Client: Which surface of the target does the binder cover?

Consultant: An exposed strand edge, the helix beside it and the loops around them. The target is a tyrosine-specific protein phosphatase domain-containing protein from the Parcubacteria group, and the design is a 66-residue minibinder. Every structure and binding outcome here comes from computation, not experiment.

Client: The target sequence is: MDQHVRFKFNKINDQIYLGTNFCCQMHFDQSLLKKGITADISMESERLDQPRGVKAFLWLPTRDHTAPAMDKLMVGVKTIAEMLNQGLKVYIHCKNGHGRAPTMTAAYLIYSGLSVPVAISLIKKKRPEVHLEKVQLDRLKQFAKRNKKAE

The starting binder is: NVDDDDDLEVILSVPKDNFEKARRLLPVVISGVGGKVGDIEIEEEEEDDDDDSWLTLRLKRLNKKR

Predicted complex (target, then binder):
Amino acid sequence: MDQHVRFKFNKINDQIYLGTNFCCQMHFDQSLLKKGITADISMESERLDQPRGVKAFLWLPTRDHTAPAMDKLMVGVKTIAEMLNQGLKVYIHCKNGHGRAPTMTAAYLIYSGLSVPVAISLIKKKRPEVHLEKVQLDRLKQFAKRNKKAE
Amino acid sequence: NVDDDDDLEVILSVPKDNFEKARRLLPVVISGVGGKVGDIEIEEEEEDDDDDSWLTLRLKRLNKKR
């Protein structure tokens, strides 16, 4: 019996979840809503979903296998920070949840004070499927340098 | 010269019945974009579908100088 076709997502911390695009084709997934997750953040450029049922939707389209541009990372982390400040739980995704969405998640953790290695290690512990492209890792290192100066 | 991903495109959508709590997201999205005023195209539109109203903010910055 093959269990690998089920929608799988992972809890990164108390307010942040990470996974695939199985959440959001016509409406926001009920299992996510039952966990109190009401903000949807998509890094997927392949499809603009209509996540009916959420309180906020942010789309930051990024081509597969690329790194989000620096201003896209900045929009993302600032908006995530405000969503969390409002008490929302957020779901961050791309198509497969392996690269683009983990990159954005790591950027937020770095923005909140973690080092690049610690942020990535935390994410991979919670979602072992995560596999950042080299360009995504390099972008996070660049992001960390700029954001540490801005504190 | 553009070394990364092209044009910036951002969409933020919030339901209108949650607008009071969600309104702080709009200036946060705008502040994160950066750039000069003339480089950014901002469009707000309301989407109604039988009382399912959403406010959508769309931001674009086009690299047409190249």

How do they meet?

Consultant: In the model, the binder's first strand pairs with the target's edge, I11 and S13 making backbone hydrogen bonds to target W59 and F57. Binder L25, V28 and V29 lie against the target helix, around K78 to M83. Each candidate carries substitutions in the binder and is compared with the parent, the best design so far.

Client: Would you expect D5S+L8E to destabilise the complex?

Consultant: Yes, it is likely destabilised. In the binder's opening loop, D5 forms a salt bridge with target K72, and L8 rests against target D71 and K72. Serine makes no lasting contact, while glutamate only grazes K72. Losing both a charge pair and nonpolar cover plausibly outweighs the small gains elsewhere, so the parent stays.

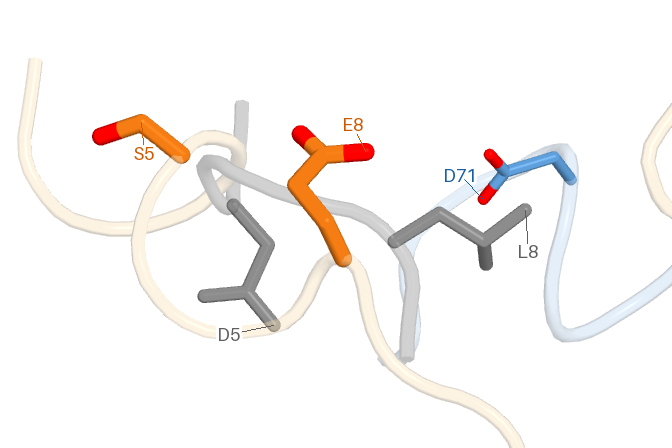
D5S+L8E near target D71, with the old binder laid onto the new pose, old side chains gray, new ones orange and target residues blue. Throughout, dashed lines are the polar contacts of just the one model drawn; only those that persist from model to model count as bonds in the text.

Client: Should D3P+D6P+V10I bind worse than the parent?

Consultant: No, it is predicted to bind better. On the first strand, isoleucine keeps valine's contacts with target L60 and V75, and its extra carbon reaches target K72. Binder V29 also picks up target V75. Positions 3 and 6 have no steady contact before or after, though prolines may stiffen that loop. The credit cannot be divided, and all three pass into the new parent.

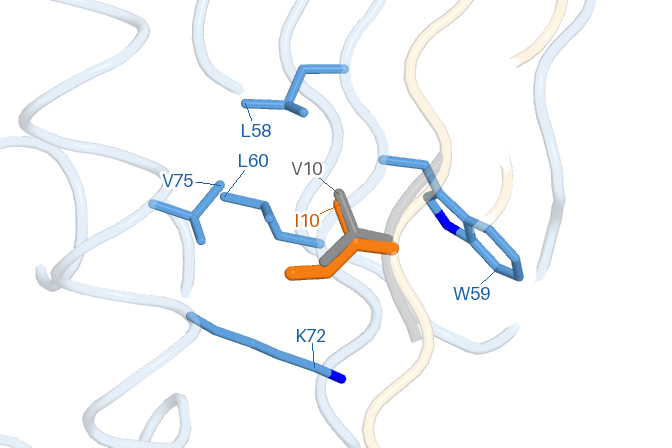
V10I among target L58, W59, L60, K72 and V75.

Client: Summarise the binding consequence of D7E+L25M.

Consultant: Sharply reduced binding is predicted. Loop position 7 goes from no steady contact to a backbone hydrogen bond with target K72. On the binder helix, L25 touches target E82 and M83, whereas methionine trades E82 for A56. Binder V29 loses target V75, binder D49 loses its salt bridge to target R52, and binder K21 nears the similarly charged target K55. The helix may be sitting less well, and neither substitution is kept.

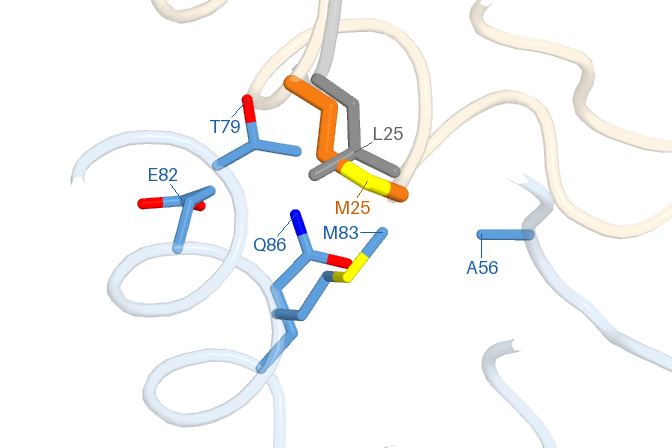
L25M with target A56, T79, E82, M83 and Q86.

Client: Does I11M+N18W make a better or a worse binder?

Consultant: A much worse one, by prediction. Methionine retains the strand's backbone bond and packing with target W59, and adds target L48 and F57. Tryptophan, in the following loop, keeps asparagine's contact with target K55 and adds L88. The binder's D49 salt bridge to target R52 disappears, but the contacts hardly explain so large a drop.

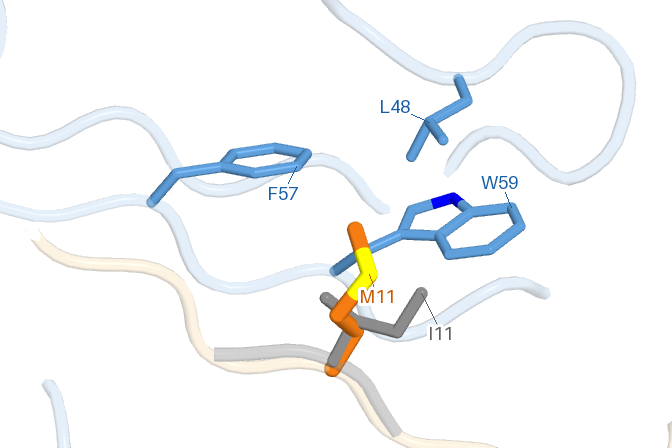
I11M beside target L48, F57 and W59.

Client: Is complex formation favoured or disfavoured by S13V+I40Y?

Consultant: Favoured, in the model. Valine keeps serine's backbone bond and packing with target F57; its branched, nonpolar side chain generally suits a strand and an aromatic neighbour. On the second strand, I40 has no steady partner, while tyrosine hydrogen-bonds to target D71. Binder V2 and D7 also engage target R47 and K72, respectively. Either substitution could be responsible, and both join the parent.

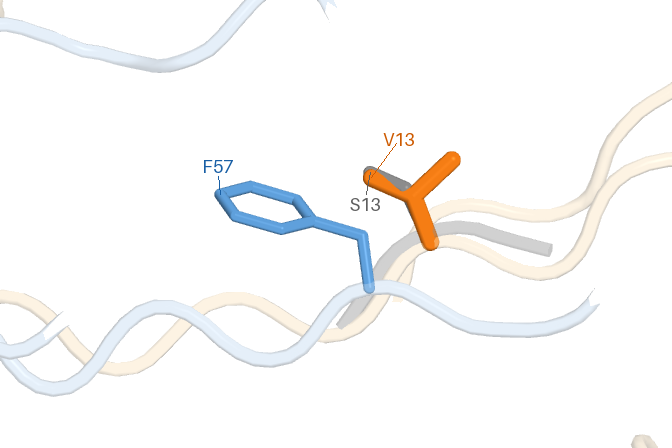
S13V against target F57.

Client: How should P15D+K36R rank against the parent?

Consultant: Above it in predicted binding. P15 leans on target K55, but proline has no backbone NH to donate. Aspartate keeps that contact and adds a backbone hydrogen bond to K55, extending the strand pairing. At loop position 36, arginine preserves lysine's salt bridge with target D71 and also packs against it. Both changes could help, and this candidate becomes the parent.

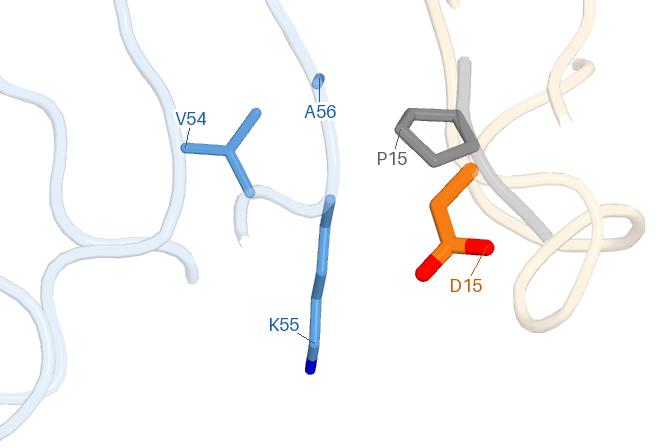
P15D alongside target V54, K55 and A56.

Client: On this parent, would you expect D7E+L25M to destabilise the complex?

Consultant: Yes, probably severely, and no reliable binding pose emerges. Binder D7 now packs and forms a salt bridge with target R63, besides its backbone bond to K72, while L25 still meets target E82 and M83. Glutamate and methionine preserve charge and greasiness, respectively, so reach or shape may be at fault. The pair fares badly on both parents.

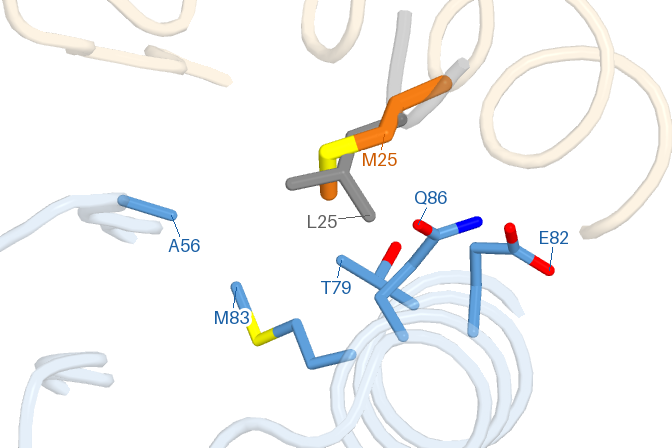
L25M in the vicinity of target A56, T79, E82, M83 and Q86.

Client: Should V2L+V29A bind worse than the parent?

Consultant: Yes, far worse in the prediction, which cannot place the binder with confidence. In the parent, V2 touches target R47, and V29 sits against V75 and T79 on the target helix. Alanine could leave a gap between the helices, though the larger leucine may contribute too.

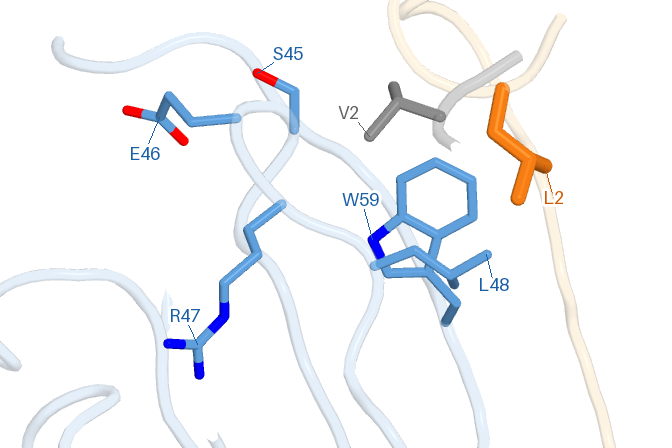
V2L laid onto the parent's pose, near target S45, E46, R47, L48 and W59.

Client: What is the binding consequence of P6W+R36Y?

Consultant: Greatly reduced binding is expected, with no trustworthy pose. Binder P6 has come to rest against target W59 and P61, and tryptophan is much bulkier and frees the loop backbone. Tyrosine cannot reproduce R36's salt bridge to target D71. Either change could account for the loss.

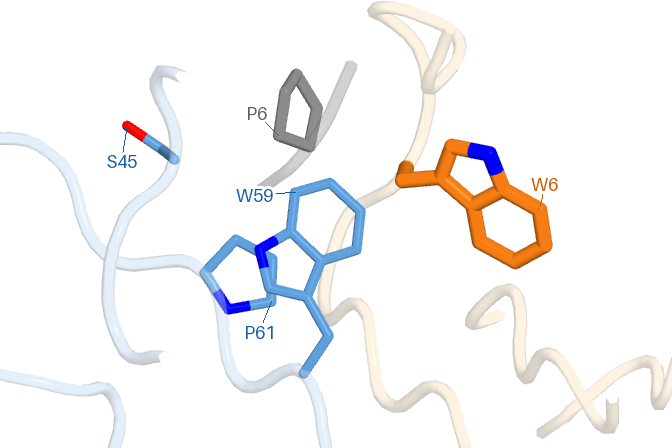
P6W laid onto the parent's pose, near target S45, W59 and P61.

Client: Is the binder better or worse with D7E+E9H?

Consultant: Much worse, as modelled, and its placement is uncertain. Binder D7 holds target R63, and both D7 and E9 make backbone hydrogen bonds with target K72. Lengthening one acid and removing the other may unsettle the entry to the first strand, which lies beside these basic residues.

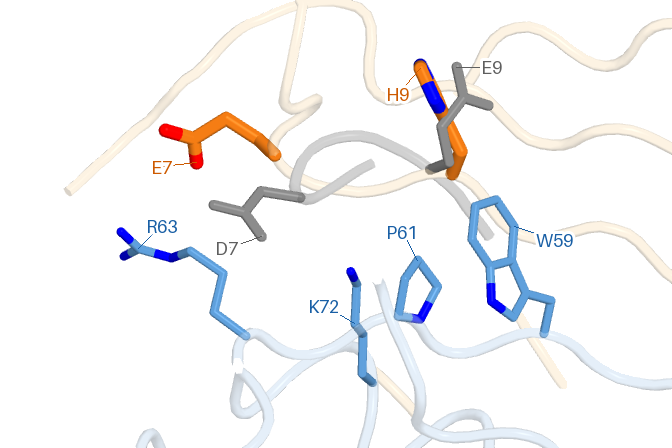
D7E+E9H laid onto the parent's pose, with target W59, P61, R63 and K72.

Client: Does D7E+V28I favour or disfavour complex formation?

Consultant: It is predicted to disfavour it strongly. Here there is a pose to inspect: glutamate has no steady target contact, so D7's links to target R63 and K72 are gone. On the binder helix, V28 touches target K78 and E82, but isoleucine retains only K78. Each side chain grows by one carbon, and each loses contact.

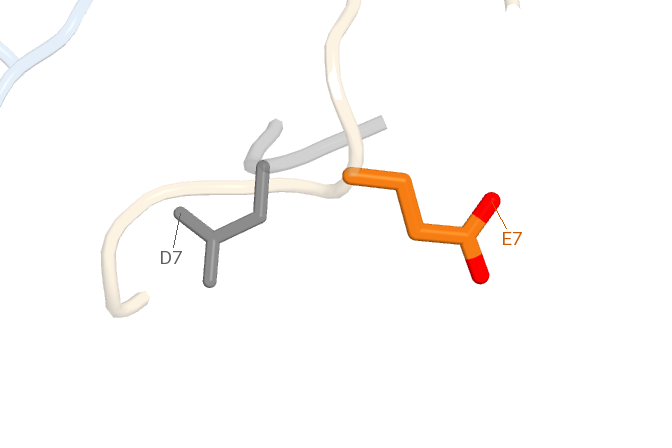
D7E, with the old binder laid onto the new pose and no target residue close enough to draw.

Client: Where does D7E+L25M+V28I rank against the parent?

Consultant: Far below it in computed binding, without a dependable pose. This alters the binder's link to target R63 along with both helix residues that touch target E82. Combining the substitutions brings no rescue, but does not reveal which costs most.

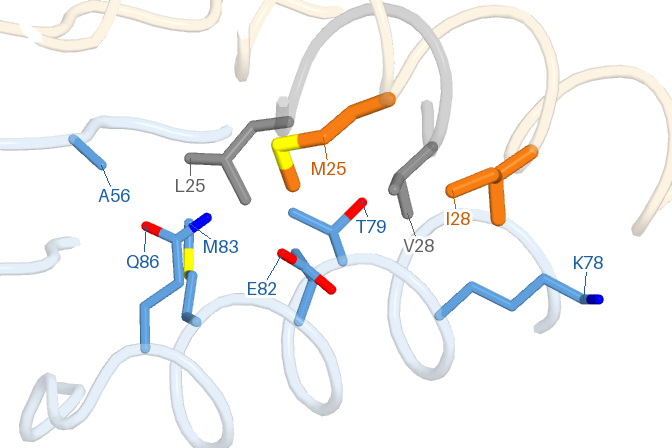
L25M+V28I with target A56, K78, T79, E82, M83 and Q86.

Client: Would you expect I10V+K21F to destabilise the complex?

Consultant: Yes, it is likely destabilised by a wide margin. Valine keeps target L60 and V75 but gives up isoleucine's contact with K72. On the binder helix, phenylalanine replaces K21's backbone hydrogen bond to target Q86 with packing on A56, Q86 and L88. Meanwhile binder V2 leaves target R47, and P3 and P6 leave target W59. The new aromatic contacts apparently do not compensate.

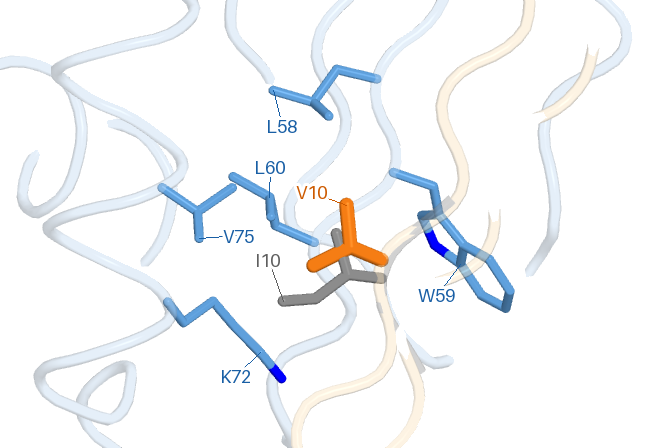
I10V among target L58, W59, L60, K72 and V75.

Client: Should D7E+E9H+V28I bind worse than the parent?

Consultant: Yes, it is expected to bind far worse, and the model settles on no convincing arrangement. The parent uses these positions to reach target R63, K72, K78 and E82. Every candidate with D7E so far falls steeply, which makes it a suspect, although it never appears alone.

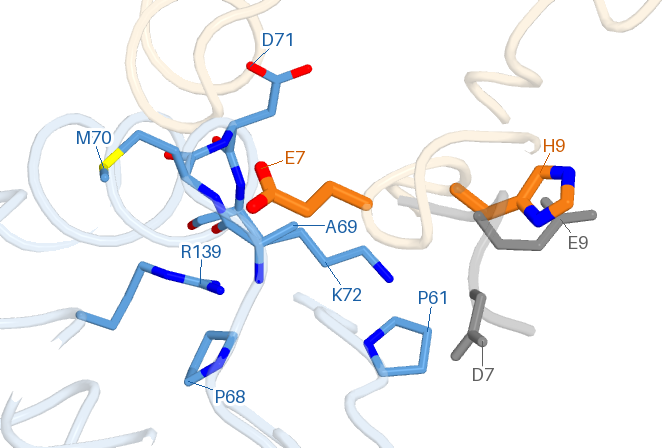
D7E+E9H laid onto the parent's pose, with nearby target residues including P61, D71, K72 and R139.

Client: Summarise what P6L+A22K does to binding.

Consultant: Predicted binding is heavily reduced, and the pose is unresolved. Leucine replaces the proline ring lying against target W59 and P61. Lysine puts a long, charged side chain on the binder helix where A22 only brushes target Q86. Together with the P6W candidate, this suggests that proline's shape or rigidity matters, though both carry a second substitution.

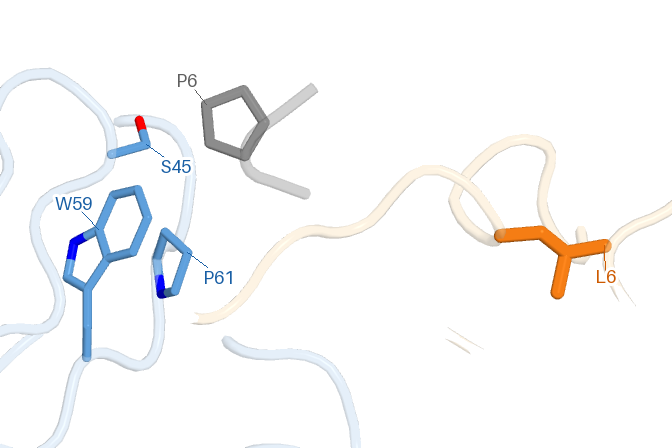
P6L laid onto the parent's pose, beside target S45, W59 and P61.

Client: Does V2T+I11M+L12F give a better or a worse binder?

Consultant: A worse one, according to the prediction. Threonine loses V2's contact with target R47. Methionine again adds target L48 and F57 to W59, and phenylalanine extends L12's contact with target L58 to A56 and F57. However, binder P6 shifts off target W59, D7 loses its bond to target K72, and V29 loses target V75. Extra bulk on the strand may disturb the fit around it.

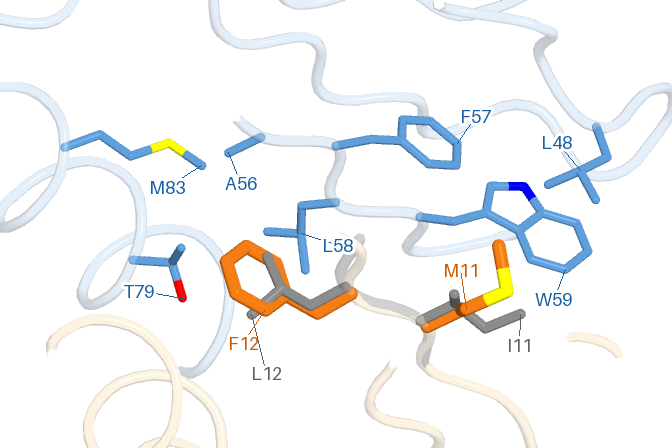
I11M+L12F with target L48, A56, F57, L58, W59, T79 and M83.

Client: Is complex formation favoured or disfavoured by D7E+L12V+D15S?

Consultant: Strongly disfavoured in the calculation, which finds no credible pose. Valine shortens the side chain lying on target L58, and serine removes a negative charge beside target K55, though it could in principle keep the backbone bond. With D7E also present, neither strand substitution can be judged separately.

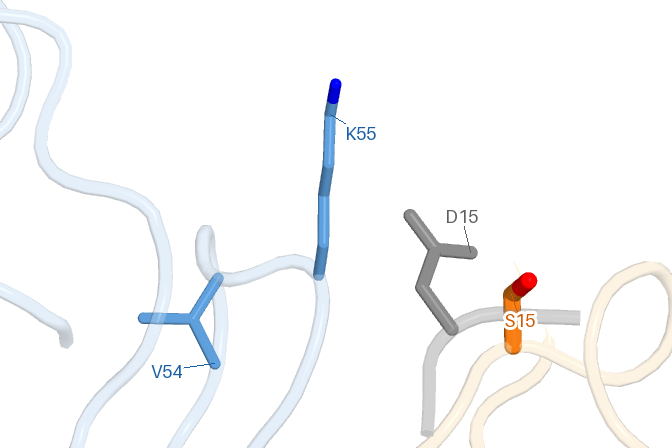
D15S laid onto the parent's pose, next to target V54 and K55.

Client: How should V2R+R36Y+Y40F rank against the parent?

Consultant: Far below it, by prediction, with the binder's position in doubt. Arginine brings a positive charge to where V2 touches target R47. The other two substitutions remove the charge and the hydroxyl with which binder R36 and Y40 hold target D71. Repulsion and lost polar bonds are both plausible causes.

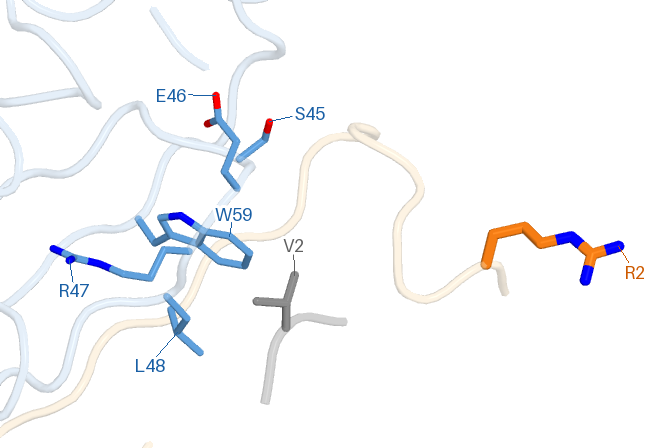
V2R laid onto the parent's pose, near target S45, E46, R47, L48 and W59.

Client: Would you expect I10G+L12F to destabilise the complex?

Consultant: Yes, it is likely much less stable. Binder I10 packs against target L60, K72 and V75, whereas glycine only skims W59, L60 and P61. Phenylalanine keeps L12's contact with target L58 and adds T79. The binder shifts, gaining some contacts but pulling P6 off target W59 and P61 and losing D7's packing on target R63. Removing a nonpolar anchor and loosening the strand could explain this.

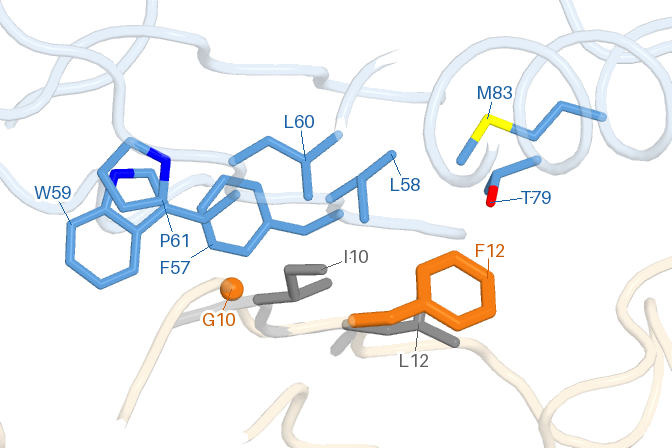
I10G+L12F with target F57, L58, W59, L60, P61, T79 and M83.

Client: Which design is best overall?

Consultant: The one carrying D3P+D6P+V10I+S13V+P15D+K36R+I40Y. It is predicted to bind far better than the start, with a confidently modelled interface.

Its sequence is: NVPDDPDLEIILVVDKDNFEKARRLLPVVISGVGGRVGDYEIEEEEEDDDDDSWLTLRLKRLNKKR

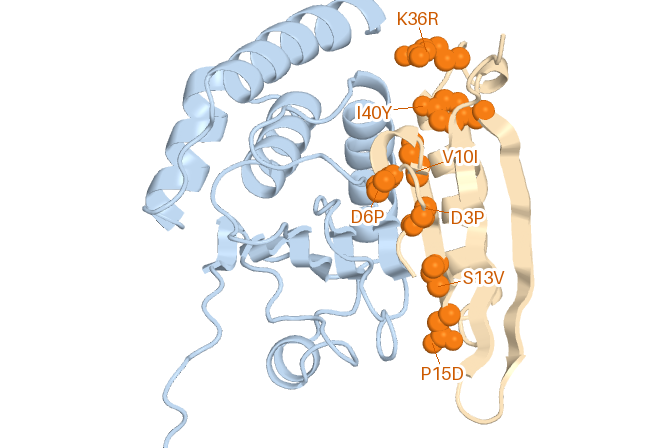
The final complex, with the target pale blue, the binder pale orange and side chains that differ from the start as orange spheres.

Client: What does this target want from a binder?

Consultant: The predictions favour a strand paired with target K55, F57 and W59 through binder positions 15, 13 and 11. Position 15 seems to benefit from a backbone NH, and I10, I11, L12 and V13 supply moderately sized nonpolar side chains. Binder L25, V28 and V29 cover the target helix, with K21 bonding to target Q86.

Around that core, they favour binder V2 against target R47, compact prolines at 3 and 6 by target W59, and the short acid D7 at target R63. Binder R36 and Y40 offer target D71 a positive charge and a hydroxyl, while binder D52 pairs with target R52.

Since substitutions always come in groups, the warnings are inferences. The predictions argue against shrinking binder positions 10 or 29, lengthening D7, replacing P6 or stripping target D71 of its partners. They also discourage added bulk at 11, 12, 18 or 21, where candidates touch more of the target yet are expected to bind worse.